# Fitting a minibinder to a bleomycin resistance protein

How can a small protein grip a surface where oily side chains lie among charged groups and exposed backbone? Covering the oily parts is generally favorable, but every polar group that loses its water needs a new partner. That was the problem posed by a site on the strands, loops and adjoining helix of the target, a bleomycin resistance protein from Bacteroidota.

Target sequence: MALTKLIPSIFYADLAVGRELFERGLGLALRYEELGGPQPFCILGKDAVEIHLVQNATLAALDRPQIRLETDDIHALFAEVQRAAPGLLHPNGNRVTQKPWGLLEFALLDASQVCVIVQQPA

The binder had 63 residues, arranged as an opening loop and two helices.

Starting sequence: MKFGEEIPDDMRDYIEYLIERLKELYERLKKASPEERQVILFNMTQAIQFLTYLIEKEKEEKQ

Predicted structure:
Amino acid sequence: MALTKLIPSIFYADLAVGRELFERGLGLALRYEELGGPQPFCILGKDAVEIHLVQNATLAALDRPQIRLETDDIHALFAEVQRAAPGLLHPNGNRVTQKPWGLLEFALLDASQVCVIVQQPA
Amino acid sequence: MKFGEEIPDDMRDYIEYLIERLKELYERLKKASPEERQVILFNMTQAIQFLTYLIEKEKEEKQ
Repeated sequence: MALTKLIPSIFYADLAVGRELFERGLGLALRYEELGGPQPFCILGKDAVEIHLVQNATLAALDRPQIRLETDDIHALFAEVQRAAPGLLHPNGNRVTQKPWGLLEFALLDASQVCVIVQQPA
Repeated sequence: MKFGEEIPDDMRDYIEYLIERLKELYERLKKASPEERQVILFNMTQAIQFLTYLIEKEKEEKQ
């Protein structure tokens, strides 16, 4: 039997901030949400990626992750982010750049300082 | 140190950044509740995975 998927939870004080990054910026689709309970959360997905956003101010303040997502067309994805949510482009990663470690990269940074680096083998 | 705002653009600087981030996360892990430990360990795993990639690339660049 094989493990088939990793499904990370990312914690936010305000889920709207995370949805701006992952849904509006990166185009993940909302698949489920539970907003009325004691711990609001939602599930976003696109292609092979599934992420849970969990509203928990204490855990969100503990540390902000830097997450890498790989794509098969970084230029098309960058163009879409620039069109849909240019304010999310990380100031130190606001264009597709070839890095000395062999990846093309750009990055997003949301208001909670969660960082997503989008990468593609150069 | 604000880890979300910094993206190093040099391989050696990035390796040092990730090592320093792992040291800081380990210090938090020692004081963490079970729930907090899961968050810290996940974030450490992300840093370790990229650190490993960079170390392999650095070895390839040394001919």

The structures and binding effects described here, however plausible, were all computed rather than measured. Each candidate was made from the running best, initially the starting design, and compared with it.

## 1. E61Q

Binder Glu61, near the end of helix 2, only grazed the target's Pro100. Carrying E61Q, the binder formed a predicted interaction that roughly matched that of the running best.

Gln61 hydrogen-bonded to the backbone of Pro100. An amide can donate a hydrogen bond where a carboxylate cannot, but this one may merely have replaced a bond to water. The mutation was not kept.

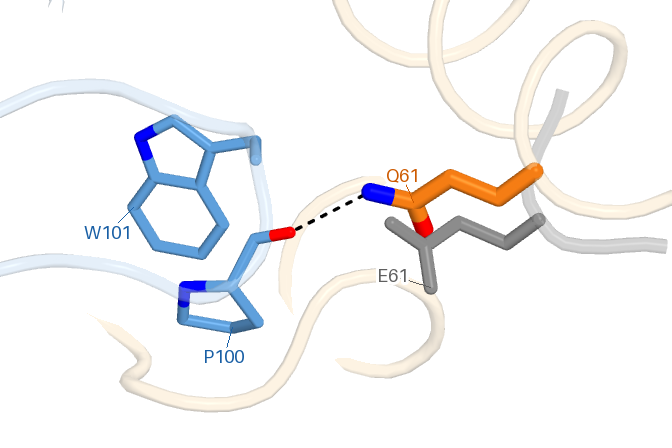
E61Q beside target Pro100 and Trp101, with the old side chain in gray, the new one in orange and target residues in blue. These views use one predicted model apiece and draw its polar contacts as dashes; the description keeps to bonds found in a majority of the models.

## 2. E5P

In the binder's opening loop, Glu5 hydrogen-bonded through its backbone to target Asn92, and both touched and bonded to target Gln113. The E5P mutation left predicted affinity about where it was.

Pro5 made a backbone hydrogen bond to target His90 and rested against Gln113 and Cys115, while binder Asn43 shifted its packing from target Pro65 to Asp63. Gains and losses plausibly cancelled, and Glu5 stayed.

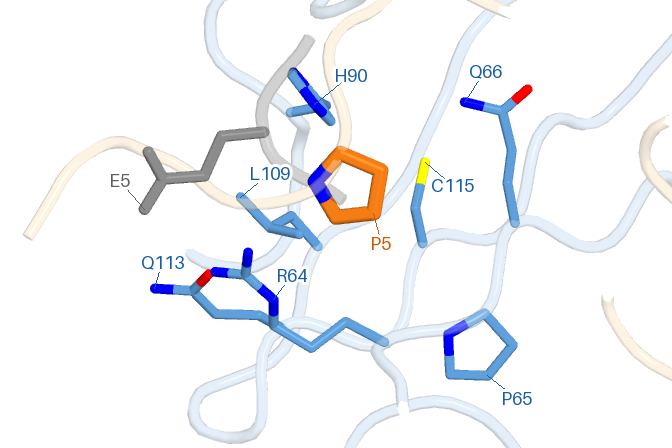
E5P among target residues including His90, Leu109, Gln113 and Cys115.

## 3. E6I

Glu6, also in the binder's loop, made only glancing contact with target Gln66 and His90. Under E6I, modelled binding to the target was better.

The backbone of Ile6 now hydrogen-bonded to Gln66. Because the new contact came from the main chain, the side chain probably acted indirectly: beta-branched residues favor extended conformations, which could present the backbone to a partner. This candidate became the running best.

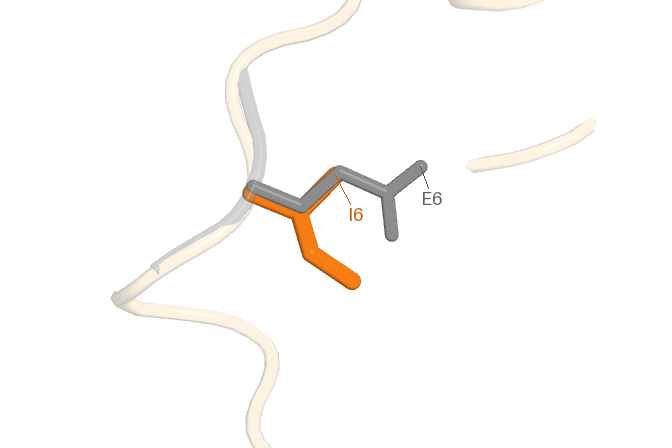
E6I, with no target residue near enough to be drawn.

## 4. F50A and L54M

On binder helix 2, Phe50 lay against target Arg68 and Trp101, and Leu54 leaned on the same tryptophan. The computed binding call for F50A with L54M was a large loss.

Met54 still reached Trp101, but Ala50 only brushed Arg68. New contacts from the binder's loop to target Gln66, Asn92 and Lys99 did not compensate. Removing an aromatic ring from beside an arginine and a tryptophan was a plausible cause, although the paired change left the blame uncertain. Both mutations were dropped.

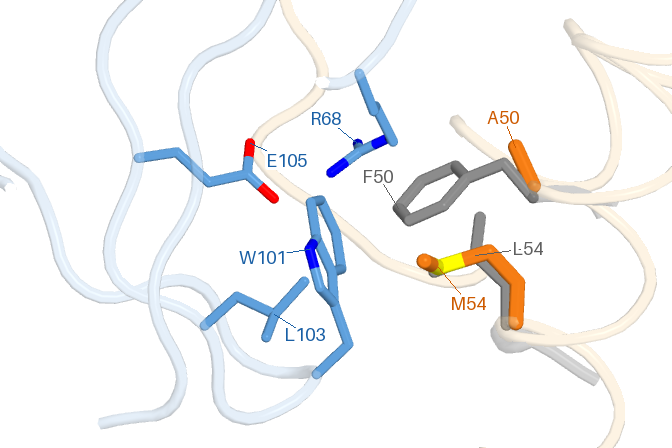
F50A and L54M with target Arg68, Trp101, Leu103 and Glu105.

## 5. L54V

Here binder Leu54, in contact with target Trp101, was changed alone. With L54V, the prediction was that the binder might well hold the target far less avidly.

Val54 had no lasting target contact, and a new salt bridge from binder Asp9 to target Lys99 did not make up the difference. Valine is shorter than leucine and less comfortable in a helix, so it probably could not reproduce leucine's fit against the indole ring. Leu54 stayed.

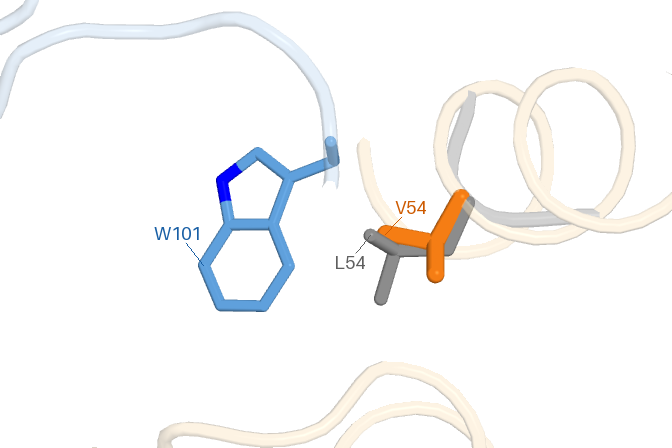
L54V next to target Trp101.

## 6. E36F

Let's talk about E36F. Glu36, early in binder helix 2, rested against target Leu62. The mutation was predicted to hurt binding severely.

The candidate could not be placed reliably on the target, so no contacts explained the result. Phenylalanine beside leucine sounds attractive, but the site may have depended on glutamate's size or negative charge. The running best was unchanged.

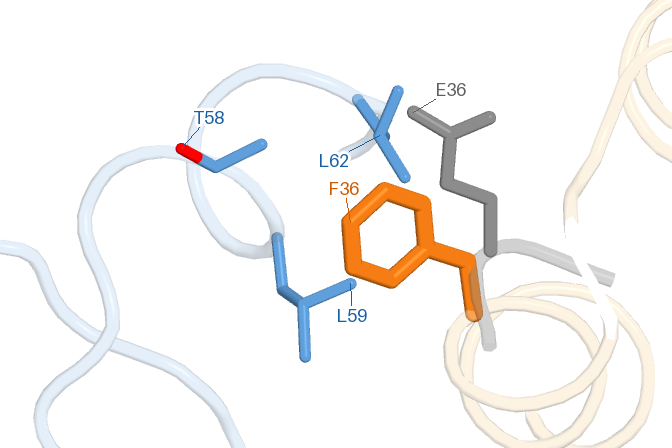
E36F near target Thr58, Leu59 and Leu62.

## 7. P8V and L54M

Binder Pro8, in the loop, skimmed target Trp101, while binder Leu54 sat against it. Carrying P8V and L54M, the binder formed a weaker predicted interaction than the running best did.

Val8 grazed target Lys99 and Trp101, and Met54 kept the tryptophan contact. The loop gained contacts with target His90, Asn92 and Lys99, but binder Arg21 lost its hydrogen bond to the backbone of target Arg64. Both mutations added flexibility, so either might have raised the cost of settling into place. Neither was kept.

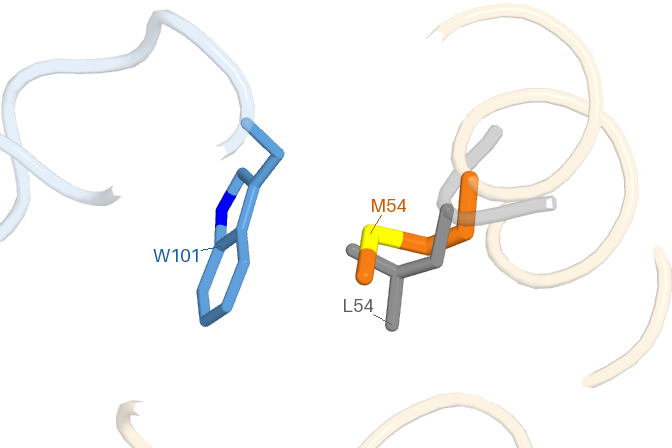
L54M beside target Trp101.

## 8. G4Y and L25I

The backbone of binder Gly4, in the loop, hydrogen-bonded to target His90, and Leu25 on helix 1 touched target Asp63. Together, the G4Y and L25I mutations badly compromised predicted affinity.

No trustworthy bound arrangement emerged. Tyrosine might have crowded the loop or forbidden a backbone shape open to glycine, while isoleucine might have fitted the helix poorly. These effects could not be separated, and the pair was discarded.

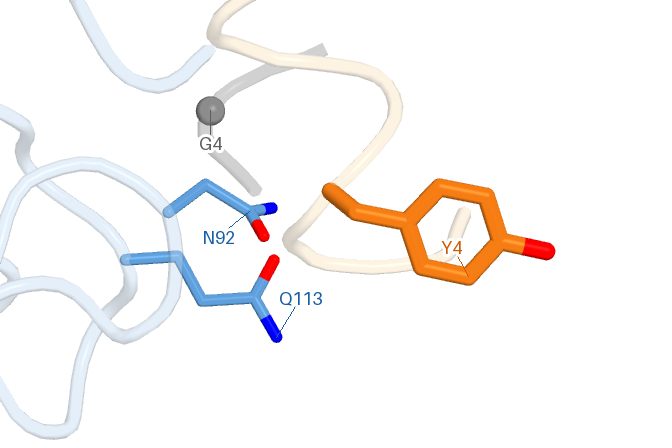
G4Y, overlaid on the earlier design's pose, near target Asn92 and Gln113.

## 9. K2N

Lys2, at the tip of the binder's loop, scarcely reached target Gln113. Under K2N, computed binding was essentially unaffected.

Asn2 lay against Gln113 and hydrogen-bonded to it. Chain ends tend to be mobile and well hydrated, so pinning this one may have cost as much as the bond returned. The mutation was not carried forward.

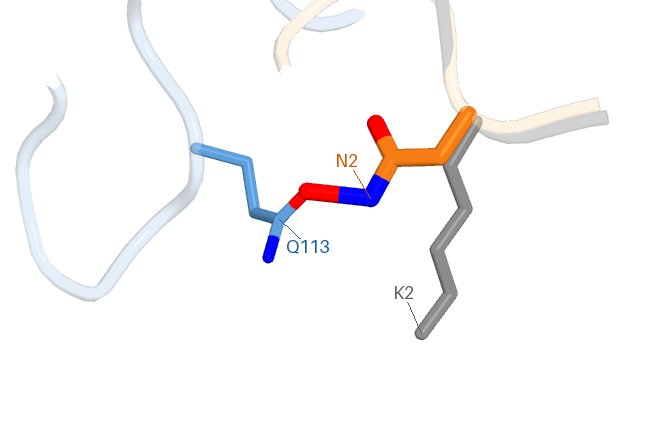
K2N beside target Gln113.

## 10. E35T

Glu35, early in binder helix 2, leaned against target Leu59. The predicted binding call for E35T was a loss.

Thr35 still touched Leu59, so the contacts did not explain the decline. Threonine's weaker preference for helices or the missing negative charge could have contributed. Glu35 was retained.

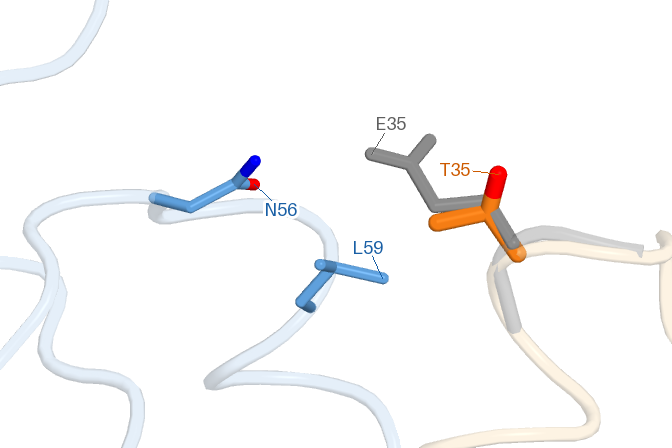
E35T with target Asn56 and Leu59.

## 11. K2T and V39L

Binder Lys2 brushed target Gln113, while Val39 on helix 2 nestled among target Phe11, Leu59 and Leu62. With K2T and V39L, the binder was expected to bind far less avidly.

Thr2 hydrogen-bonded to Gln113, and Leu39 kept valine's neighbors. Binder Asp9 gained a salt bridge to target Lys99, but binder Arg21 lost its bond to the target's Arg64 backbone, and binder Asn43 came away from target Pro65. The larger leucine may have nudged the helices out of position, though its effect was not isolated. Both mutations were dropped.

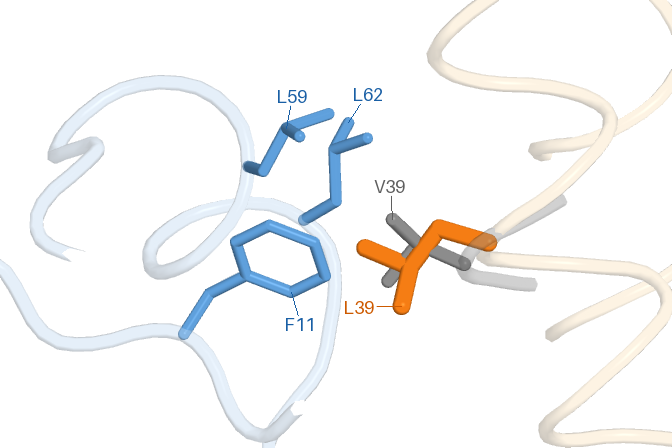
V39L among target Phe11, Leu59 and Leu62.

## 12. Y14K

Tyr14 on binder helix 1 hydrogen-bonded to target Gln66 and Arg68 and lay against Trp101. Carrying Y14K, the binder formed a far weaker modelled interaction than the running best did.

Its position on the target became uncertain. Tyrosine had offered both a flat ring and a hydroxyl that can donate and accept hydrogen bonds. Lysine probably replaced neither, and would have brought positive charge near Arg68. Tyr14 stayed.

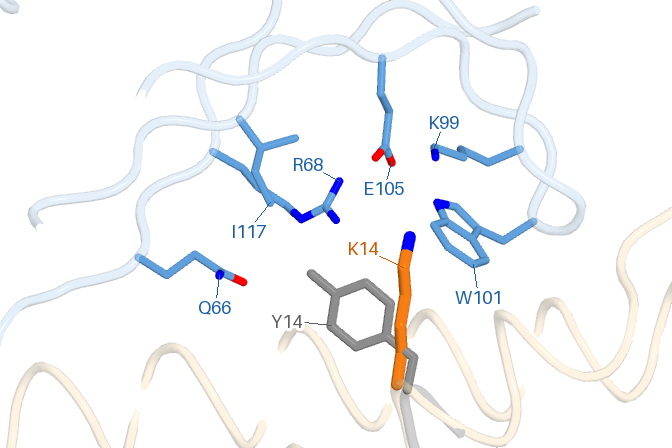
Y14K, overlaid on the earlier design's pose, amid target residues including Gln66, Arg68 and Trp101.

## 13. E36R

Binder Glu36, the helix 2 neighbor of target Leu62, had its charge reversed. The E36R mutation sharply compromised predicted affinity.

There was no dependable complex to inspect. Arginine and the earlier phenylalanine both added bulk and removed a negative charge, so either shared feature might have been responsible. Glu36 remained.

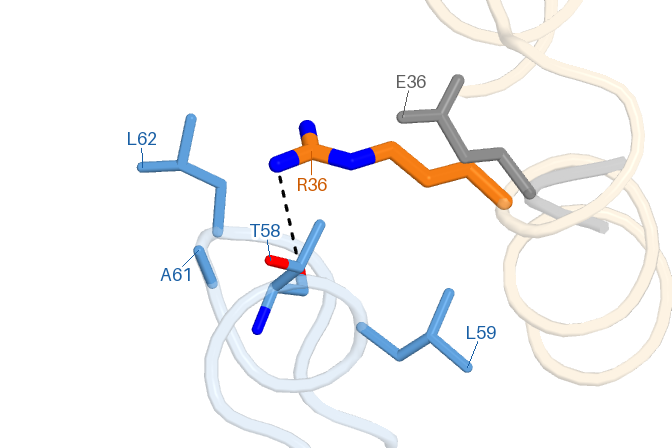
E36R near target Thr58, Leu59, Ala61 and Leu62.

## 14. R21L and R28K

On binder helix 1, Arg21 and Arg28 each formed a salt bridge with target Asp63, and they hydrogen-bonded to the target backbone at Arg64 and Leu62, respectively. Under R21L and R28K, predicted binding was better.

Leu21 made no persistent target contact, while Lys28 lay against Asp63 and kept a salt bridge. Binder Asn43 lost a hydrogen bond to Asp63, but binder Glu35 gained one to target Asn56, and binder Gln38 met target Phe11. Less crowding of positive charge, or leucine's liking for helices, may have helped the binder settle. Neither mutation could be credited alone, and both entered the running best.

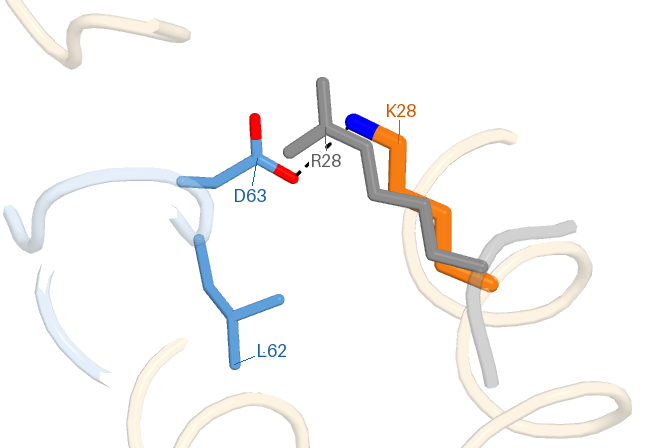
R28K beside target Leu62 and Asp63.

## 15. N43L

Asn43 on binder helix 2 hydrogen-bonded to the backbone of target Asp63 and touched Pro65. The computed binding call for N43L was a heavy loss.

Leu43 contacted both residues, but its side chain could not hydrogen-bond, probably leaving a backbone group covered and unpartnered. The binder also lost the links from Glu5, Glu35 and Gln38 to target His90, Asn56 and Phe11, respectively. Asn43 was kept.

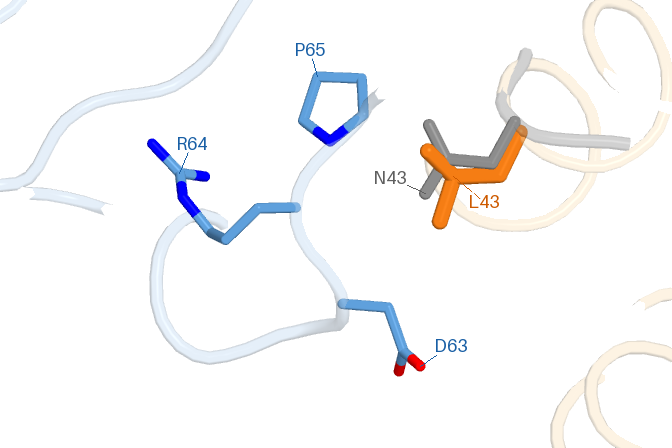
N43L against target Asp63, Arg64 and Pro65.

## 16. P8L and L54F

Binder Pro8 lay at the fringe of target Trp101, and binder Leu54 pressed directly against it. With P8L and L54F, modelling suggested that the binder might well bind much less avidly.

No convincing bound structure was found. Phenylalanine may have been too bulky for leucine's place, or the loop may have needed proline's stiffness. The pair could not distinguish these explanations and was set aside.

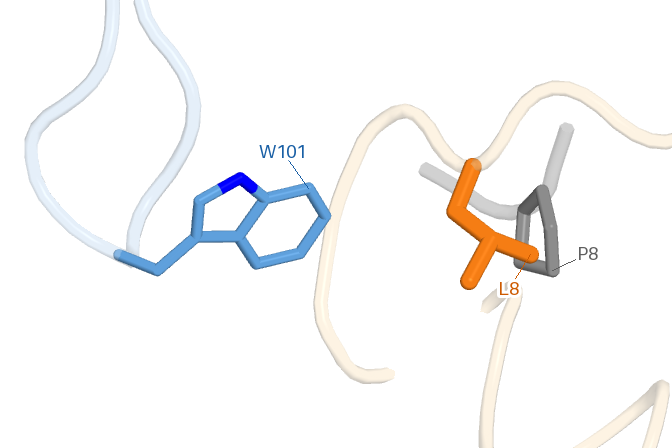
P8L near target Trp101.

## 17. K2N

In the running best, which now included Leu21 and Lys28, binder Lys2 had no stable contact with the target. As for K2N in this setting, it did not appreciably change predicted binding.

Asn2 only grazed target Gln113, again suggesting that the loop's tip contributed little. Lys2 stayed.

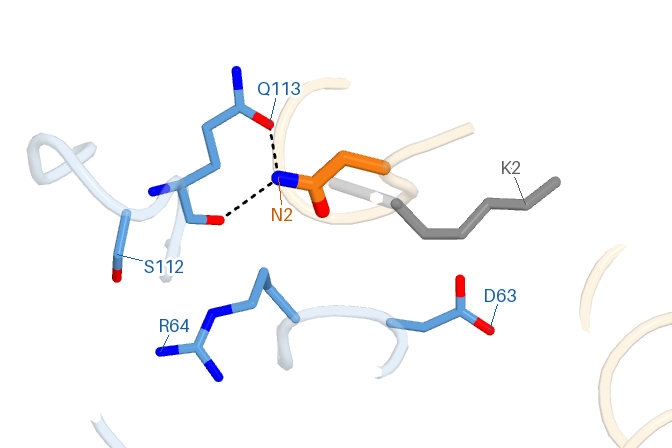
K2N with target Asp63, Arg64, Ser112 and Gln113.

## 18. E5P

Glu5 in the binder's loop now held target His90 through a backbone hydrogen bond. Carrying E5P, the binder formed a stronger predicted interaction than the running best did.

Pro5 kept that bond and settled against target Leu109 and Gln113. Binder Phe3 gained contact with target Pro65 and Gln66, and binder Gly4 bonded backbone to backbone with target Arg64, although binder Leu25 and Lys28 no longer pressed against target Asp63.

Proline's ring probably stiffened the loop in a useful shape while offering nonpolar surface. The same mutation had been neutral in the starting design, so its benefit apparently depended on one or more of the changes adopted since. It was carried forward.

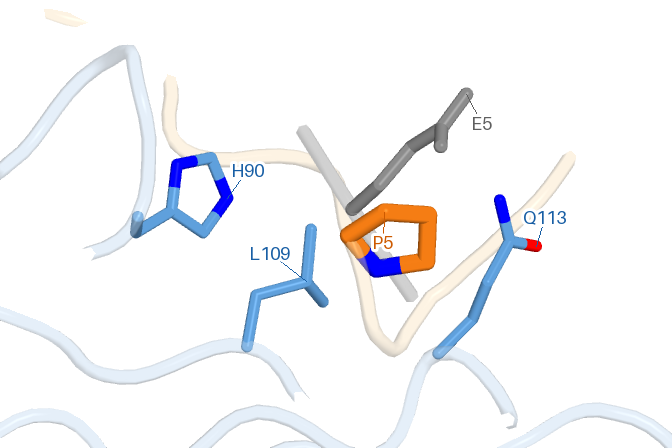
E5P beside target His90, Leu109 and Gln113.

## 19. D9G and V39L

Asp9 in the binder's loop lightly touched target Pro100 and Trp101, and binder Val39 sat among target Phe11, Leu59 and Leu62. The D9G and V39L mutations greatly compromised computed affinity.

The candidate had no reliable placement. Glycine may have loosened the approach to helix 1, or leucine may have overfilled valine's space. V39L had now appeared in two large losses, but never alone. Neither mutation was adopted.

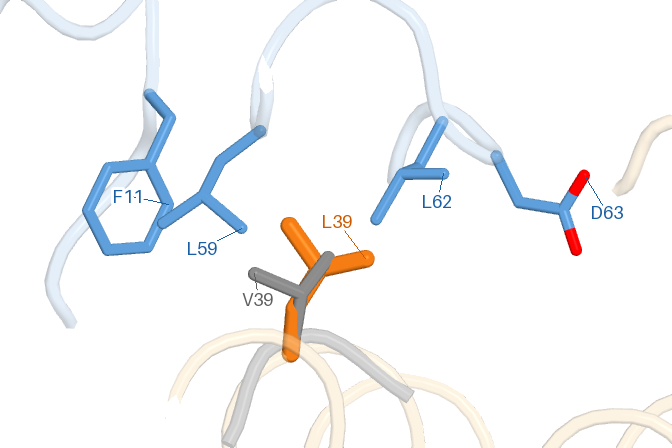
V39L with target Phe11, Leu59, Leu62 and Asp63.

## The resulting design

The overall best was candidate 18, which carried E5P, E6I, R21L and R28K. Its interface was modelled with confidence, and it was predicted to bind far better than the starting design.

Final sequence: MKFGPIIPDDMRDYIEYLIELLKELYEKLKKASPEERQVILFNMTQAIQFLTYLIEKEKEEKQ

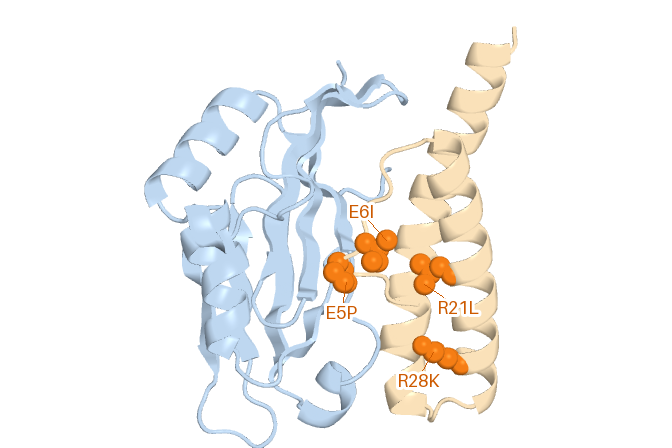
The whole final complex, with the target in pale blue, the binder in pale orange and side chains that differ from the start as orange spheres.

## What this target wants from a binder

Around target Trp101, the predictions favored aromatic and closely fitting aliphatic side chains. Binder Tyr14 combined ring contact with hydrogen bonds to target Gln66 and Arg68, while binder Phe50 and Leu54 covered the tryptophan alongside the untested Met11, Tyr53 and Lys57. Lysine at position 14 and valine at 54 were each very costly, whereas the evidence for Phe50 came from a paired change.

At target Phe11, Leu59 and Leu62, the favored binder residues were compact Val39, again on paired evidence, and glutamates at 35 and 36. Target Asp63 was suited by an amide at binder position 43 to satisfy its backbone and a positive charge at 28, with Leu21 and Lys28 together preferred over two arginines.

In the binder's loop, the predictions favored Pro5 and Ile6 beside Gly4, probably because they shaped the backbone for hydrogen bonds to target Arg64, Gln66 and His90. Extra hydrogen bonds near the chain ends, at positions 2 and 61, brought no clear benefit. The changes to avoid, by these predictions, were stripping rings or reach from the residues around target Trp101, adding bulk opposite target Leu62, and replacing the partner of the target's Asp63 backbone with hydrocarbon.